Side-chain variants of a minibinder against a TlpA family disulfide reductase

The starting design is a 73-residue minibinder that rests two helices on a loop-rich surface of its target, a TlpA family protein disulfide reductase from Pseudomonadota. All structures and binding effects described here are computed, not measured.

Target sequence: MNASRRIVLSLAAAGLAGRASAADLVPKINATLLDGTPYGTDTAKGKVLLVNFWATWCGPCREEMPAIEAYYQAHQAKGLEVLALSVDELADEPKVREAAQPFSFRVAMLKKAQLVGFTRVWRMPVSAVIDRQGRIVKQDWFAQPMLDAATLDPVILPLLQAS

Starting design: QNDDDLSDFEYILEALELMVEDYKKNKNFDAFKSSFRLFYLKAKELPEEEFKEVKKVHDKLYKEVLEEYLKEQ

In silico complex, binder last:
């Protein structure tokens, strides 16, 4: 099954270079924030969106979040948005709320979000970046040693400066 | 390539192997632990027989990486 299906998809993909033709190929996020408000890629259009996948039990995730907050504060007025998606179980949402209290960026439970067009999360911490036109320009981003101004600037600043 | 062709079971097993390779490149044991925990929790949603198989692989690979990490300390 996999081999013949992969061969057909490979040939179709090569022949359909403009495959961003269907809504299914357009990346989408629809999330319910911790405060109950909806947020997603449609509401973030025109902004550069950093999507960060984290968990309350992920030490390295927690270590980089203050730097992400500082970066958000420094660039929010220039069009940077941040959405942190917790992979915690819904039963642990109170722990997510507690961990998120110091931060002003948007937070949602991944289990209360729908993502289309993103690679599956297989490591943490990991992030994705969506440009002002709603295109994924970076994903599966496992920044080493972590996300901070030094690792964010080369990626985010050019996108903020692009019209 | 086409994730729709992989069952959740197959995907989880593949991801565990990728995480071991990732550790060998970056030596970030804390990120390895977090990534492995993510997939252990995902595996608990599988049918019992599949979870048992994933757990065997998970525990074996975790032990191997932990031993490598401890030798390098």
């Amino acid at each position: 099954m996999n081999a013949s299906r992969r061969i057909v998809l490979s040939l179709a993909a090569a022949g359909l270079a403009g495959r961003a033709s269907a809504a299914d190929l357009v990346p989408k996020i629809n999330a319910t924030l911790l405060d109950g408000t909806p947020y997603g890629t449609d509401t973030a259009k025109g902004k550069v969106l950093l999507v960060n996948f984290w968990a309350t039990w992920c030490g390295p995730c927690r270590e980089e979040m203050p730097a992400i907050e500082a970066y958000y504060q420094a660039h929010q007025a220039k069009g940077l948005e941040v959405l942190a998606l917790s992979v915690d179980e819904l039963a642990d949402e109170p722990k997510v709320r507690e961990a998120a209290q110091p931060f002003s960026f948007r937070v949602a439970m991944l289990k209360k979000a729908q993502l289309v067009g993103f690679t599956r999360v297989w490591r943490m911490p990991v992030s994705a970046v969506i440009d002002r036109q709603g295109r994924i320009v970076k994903q599966d981003w496992f920044a080493q040693p972590m996300l901070d101004a030094a690792t964010l600037d080369p990626v985010i600043l050019p996108l903020l400066q692009a019209s | 390539q086409n994730d729709d062709d992989l069952s959740d079971f197959e995907y989880i097993l593949e991801a565990l192997e990728l995480m071991v390779e990732d550790y060998k490149k970056n030596k970030n044991f804390d990120a390895f632990k977090s990534s492995f925990r993510l997939f252990y929790l995902k595996a608990k949603e599988l049918p019992e027989e599949e979870f048992k198989e994933v757990k065997k692989v998970h525990d074996k690979l975790y032990k191997e990486v932990l031993e490598e990490y401890l030798k390098e300390q």

On binder helix 1, Tyr11 lies against target Arg120, Leu18 and Met19 meet target Trp122, and Asp22 forms a salt bridge with target Arg123. On helix 2, Ser34 touches target Cys58, Ser35 hydrogen-bonds to the backbone of target Met124, and Phe39 meets Trp122. Binder Arg37, Leu38 and Leu41 gather around target Trp57. Each trial makes one or more swaps in the best design so far, called the reference, and is compared with it.

Trial 1, L6I+S35Q, is predicted to weaken binding greatly. Binder position 6 has no lasting target contact with either side chain. Gln35 keeps the serine's contacts with target Arg123 and the Met124 backbone and also reaches Phe142, but the binder adopts a different pose. The longer side chain may not fit the original arrangement, although neither swap is tested alone.

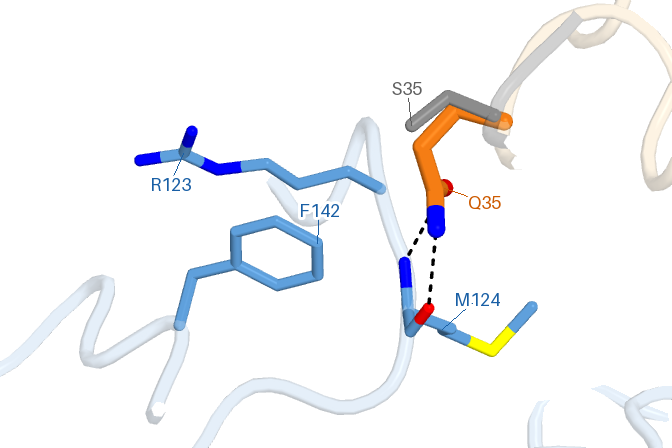
S35Q beside target Arg123, Met124 and Phe142, with the old binder laid onto the new pose, the old side chain gray, the new one orange and target residues blue. The close-ups each come from a single predicted structure, whose polar contacts are dashed; the text counts only contacts that most of the models share.

In trial 2, F39L, predicted affinity increases. Leucine touches target Trp122 as phenylalanine did, but the binder shifts. Target Arg120 gains a salt bridge with binder Asp8 and hydrogen bonds with Tyr11 and the Leu6 backbone, while binder Asp22 stops packing against Trp122 and Arg123. The smaller hydrophobic side chain plausibly lets the binder settle better along this target loop. This variant becomes the reference.

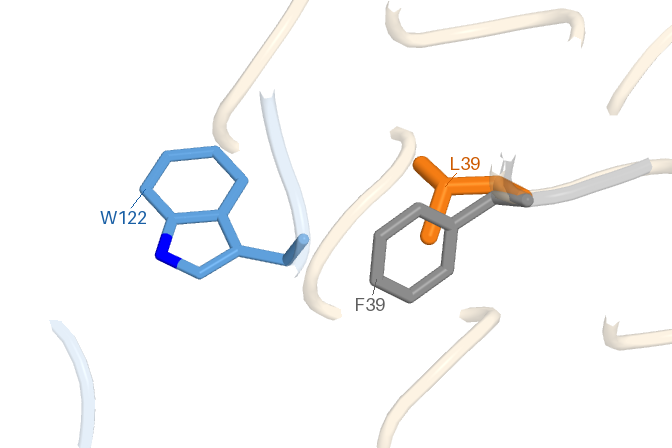
F39L beside target Trp122, with the old binder laid onto the new pose.

Trial 3, A15Y+L38F, underperforms the reference in silico. Binder Ala15 touches target Trp122, and tyrosine adds contact with Arg123 and a hydrogen bond to Asp140. Binder Leu38 sits among target Val87, Val121, Trp122, Arg123 and Met124, where phenylalanine gains Trp57 but loses Arg123. The pose shifts, bringing more of the binder against Trp122 but breaking the hydrogen bonds from Leu6 and Tyr11 to target Arg120. Added bulk at either position may be responsible.

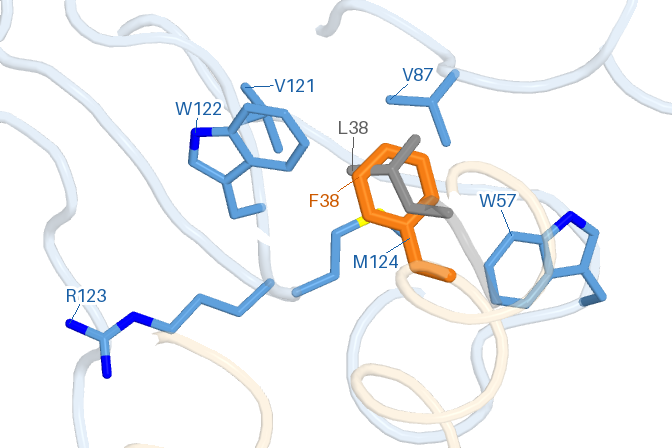
L38F among target Trp57, Val87, Val121, Trp122, Arg123 and Met124.

Trial 4, E14D, leaves computed binding about the same. Binder Glu14 rests against target Arg5, whereas aspartate, equally charged but one carbon shorter, holds no regular contact. The Arg5 contact therefore seems to contribute little, and the reference keeps Glu14.

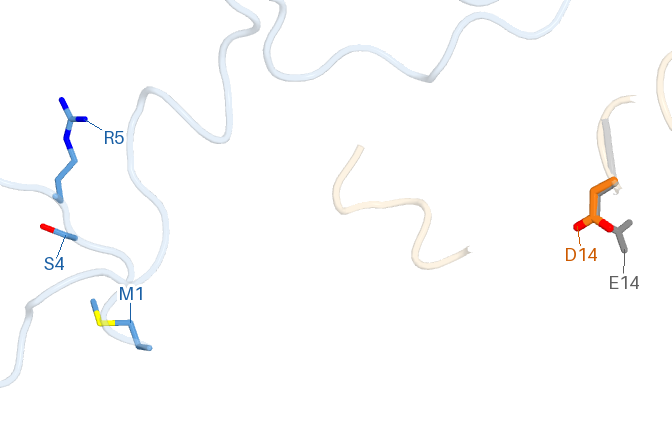
E14D with target Met1, Ser4 and Arg5.

Trial 5, D3L+Y11F, is predicted to strengthen binding. Binder position 3 hydrogen-bonds to target Arg120 through its backbone with either side chain. Phe11 still lies against target Arg120 and Trp122 but, lacking a hydroxyl, gives up the tyrosine's hydrogen bond to the Arg120 backbone. Binder Asp4 now bonds to that backbone and touches target Thr119. The ring at position 11 appears to matter more than the hydroxyl, though the gain cannot be assigned to one swap. Both join F39L in the new reference.

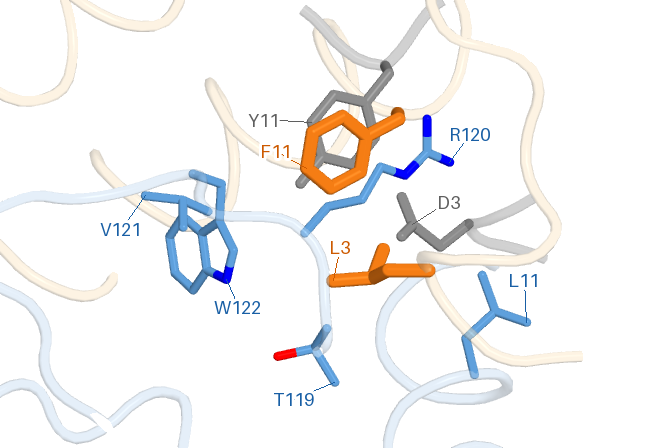
Y11F and D3L with target Leu11, Thr119, Arg120, Val121 and Trp122.

With F11Q+S35W in trial 6, computed binding goes down sharply. No reliable pose emerges, so the new contacts are unknown. Glutamine removes the ring that lies against target Arg120 and Trp122, and tryptophan puts a very large side chain where serine approaches the target backbone at Met124. Either could plausibly disrupt the interface.

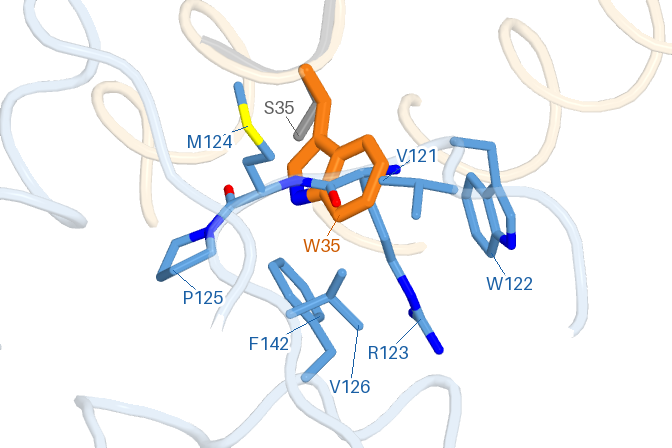
S35W laid onto the earlier design's pose, with target Val121 through Val126 and Phe142.

Trial 7, E14W+M19N, performs about as well as the reference in silico. Binder Glu14 only grazes target Arg5 in this reference, while Trp14 reaches target Trp122. Binder Met19 touches Trp122 and Phe142; asparagine loses Phe142 but stays against Trp122 and hydrogen-bonds to its backbone. Binder Asp4 also loses its hold on target Thr119 and Arg120. Gains and losses may cancel, and neither swap is kept.

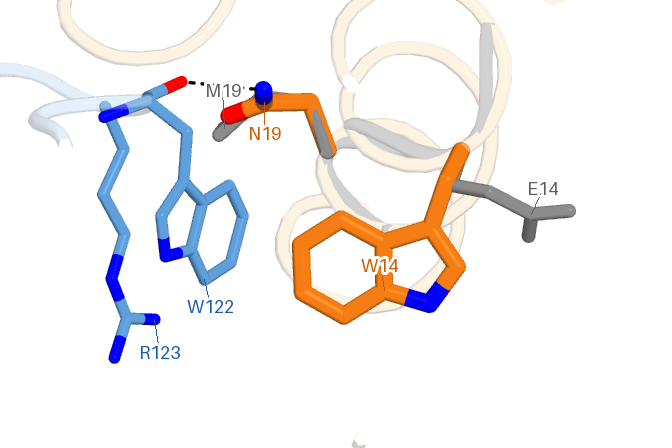
M19N and E14W near target Trp122 and Arg123, with the old binder laid onto the new pose.

In trial 8, Q1H+N26I, predicted affinity is essentially unchanged. Neither residue at binder position 1 engages the target consistently. Ile26 keeps the asparagine's contact with target Gln144 and adds Phe142, but this extra hydrophobic contact brings no evident benefit, and the reference stands.

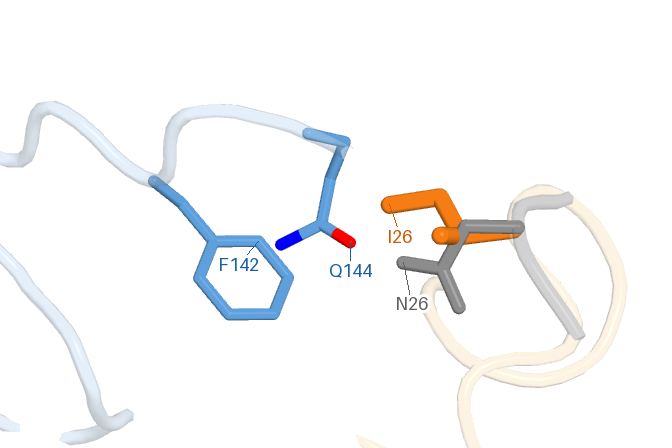
N26I beside target Phe142 and Gln144.

Trial 9, R37Y, has no clear effect on computed binding. Both side chains lie against target Trp57, whose flat indole can accommodate an arginine or another aromatic ring. Binder Leu38 loses its contact with target Val87 at no apparent net cost. The positive charge at position 37 seems dispensable, but the swap is not carried forward.

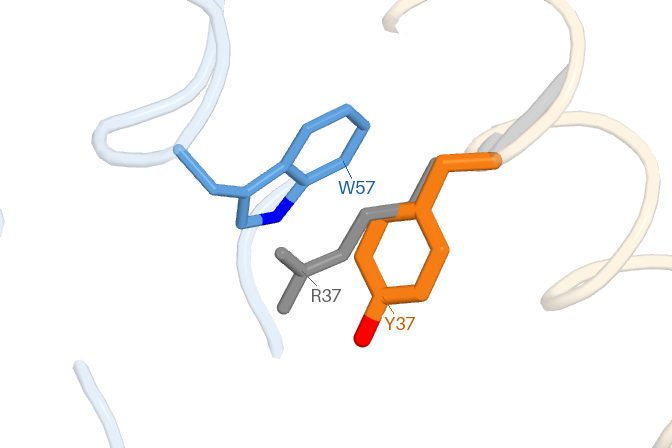
R37Y beside target Trp57.

Predicted affinity in trial 10, L6R, stays level with the reference. Binder position 6 hydrogen-bonds to target Arg120 through its backbone, which may explain why a very different side chain is tolerated. The arginine does bring a like charge near Arg120, the pose shifts, and binder Asp4 lets go of target Thr119 and Arg120. The contacts do not show what offsets these changes. Leu6 stays.

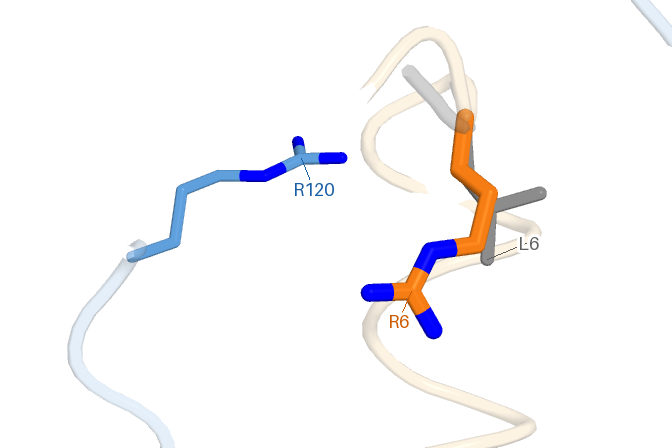
L6R beside target Arg120, with the old binder laid onto the new pose.

Trial 11, E14Y+S34L, underperforms by a wide margin in silico. Binder position 14 goes from brushing target Arg5 to having no persistent contact. Binder Ser34 sits against target Cys58, whereas Leu34 meets Trp57, and the binder docks differently. Since position 14 accepts aspartate and tryptophan in other variants, crowding by the leucine is the likelier cause, though it is not isolated.

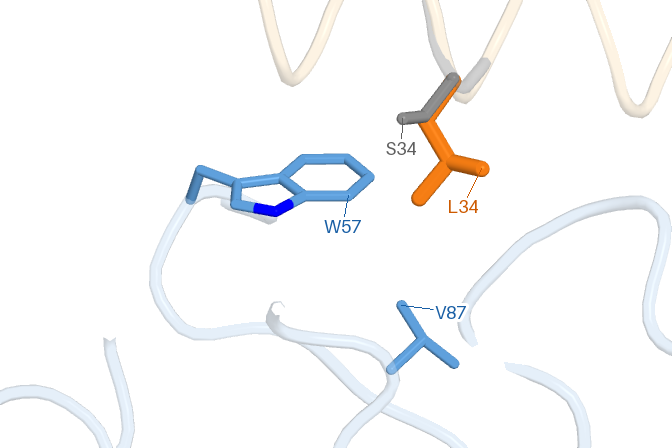
S34L with target Trp57 and Val87, the old binder laid onto the new pose.

Trial 12, N26F+R37K, is predicted to leave binding much as it is. Like isoleucine, Phe26 adds target Phe142 to the existing Gln144 contact. Lys37 takes the arginine's place against target Trp57, and binder Asp22 gains packing against target Arg123. More hydrophobic surface at position 26 again seems to offer little, and neither swap is retained.

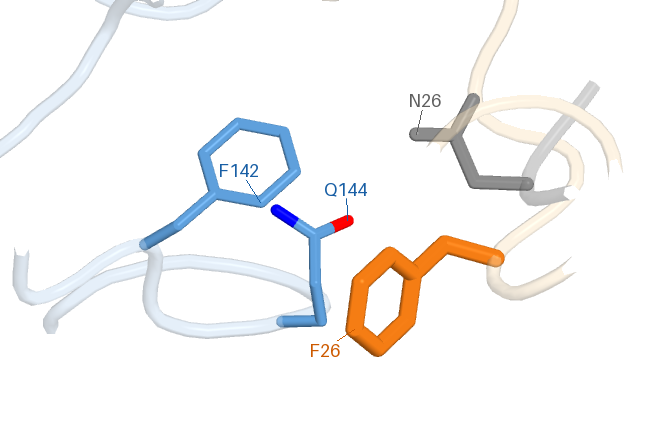
N26F beside target Phe142 and Gln144.

In trial 13, F11M+S35R, predicted affinity decreases steeply. The variant cannot be placed on the target with confidence. Methionine is hydrophobic but lacks the flat face that Phe11 presents to target Arg120 and Trp122. Arginine at binder position 35 would add bulk near the target Met124 backbone and positive charge beside Arg123. As in trial 6, the two positions change together, so their effects cannot be separated.

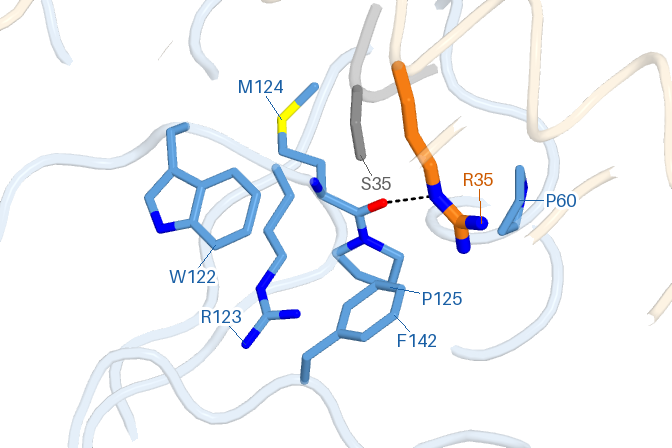
S35R with target Pro60, Trp122, Arg123, Met124, Pro125 and Phe142.

Trial 14, M19F+R37I, is predicted to weaken binding substantially. Phe19 keeps the methionine's contacts with target Trp122 and Phe142 and adds Arg123, Ile37 remains against target Trp57, and binder Asp22 loses contact with Phe142. These modest changes do not explain so large a drop. A rigid ring at position 19 or a beta-branched residue within helix 2 could be unfavorable, but both ideas are conjecture.

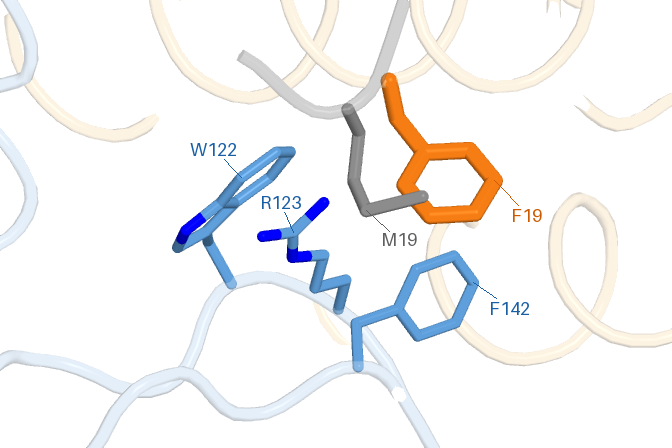
M19F beside target Trp122, Arg123 and Phe142.

With L38E in trial 15, computed binding goes far down, and the model finds no dependable pose. In the reference, binder Leu38 nestles among target Val87, Val121, Trp122, Arg123 and Met124. Glutamate would bury a charge in this largely nonpolar site, at a cost that Arg123 apparently cannot repay. Because the swap is made alone, the loss belongs to position 38.

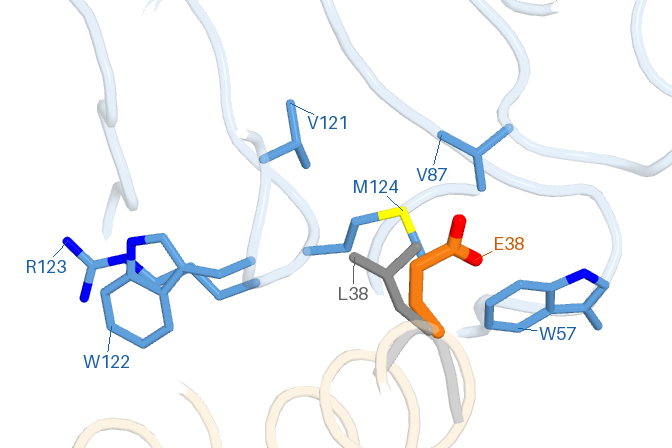
L38E laid onto the earlier design's pose, among target Trp57, Val87, Val121, Trp122, Arg123 and Met124.

Trial 16, D8E+F11T, strongly underperforms the reference in silico. Binder Glu8 preserves the aspartate's salt bridge with target Arg120. Thr11 touches Arg120 and hydrogen-bonds to it, but no longer reaches target Trp122 as phenylalanine does. Loss of the aromatic packing is the more plausible cause, although a cost from the longer acid at position 8 cannot be excluded.

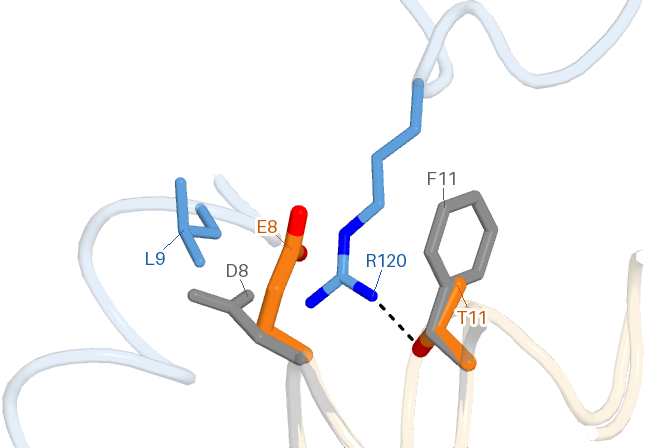
F11T and D8E with target Leu9 and Arg120, the old binder laid onto the new pose.

The best design overall is the trial 5 variant, which carries D3L+Y11F+F39L. It is predicted to bind far better than the starting design, and its interface is modelled with confidence.

Final design: QNLDDLSDFEFILEALELMVEDYKKNKNFDAFKSSFRLLYLKAKELPEEEFKEVKKVHDKLYKEVLEEYLKEQ

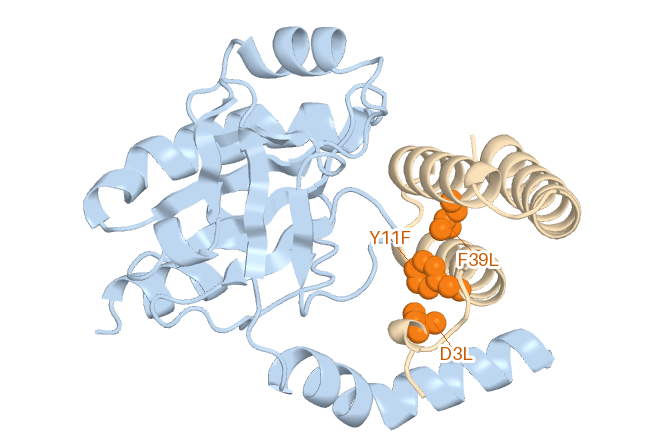
The whole final complex, with the target pale blue, the binder pale orange and the side chains of D3L, Y11F and F39L as orange spheres.

The predictions favor a binder that fits closely along the target loop from Arg120 to Met124. Binder Leu38 fills the nonpolar site between this loop and target Val87, while Phe11, Ala15, Leu18, Met19 and Leu39 surround target Trp122. Leucine is preferred to phenylalanine at position 39, and an aromatic ring appears best at position 11, though that evidence comes from paired swaps. Polar contacts frame this core: binder Asp8 and Asp22 pair with target Arg120 and Arg123, and the binder's N-terminal loop hydrogen-bonds to Arg120. Small residues appear to suit binder positions 34 and 35, where serines approach target Cys58 and the Met124 backbone.

The predictions argue most directly against a negative charge at binder position 38. With less certainty, they also disfavor enlarging Ser34 or Ser35, removing the ring at position 11, and the combinations A15Y+L38F and M19F+R37I. Positions 1, 6, 14 and 26 accept some quite different side chains without predicted gain, and position 37 accepts tyrosine or lysine against target Trp57. Additional contacts alone do not reliably raise computed binding, which is best served here by well-sized hydrophobic side chains around target Trp122 and acidic partners for the arginines that flank it.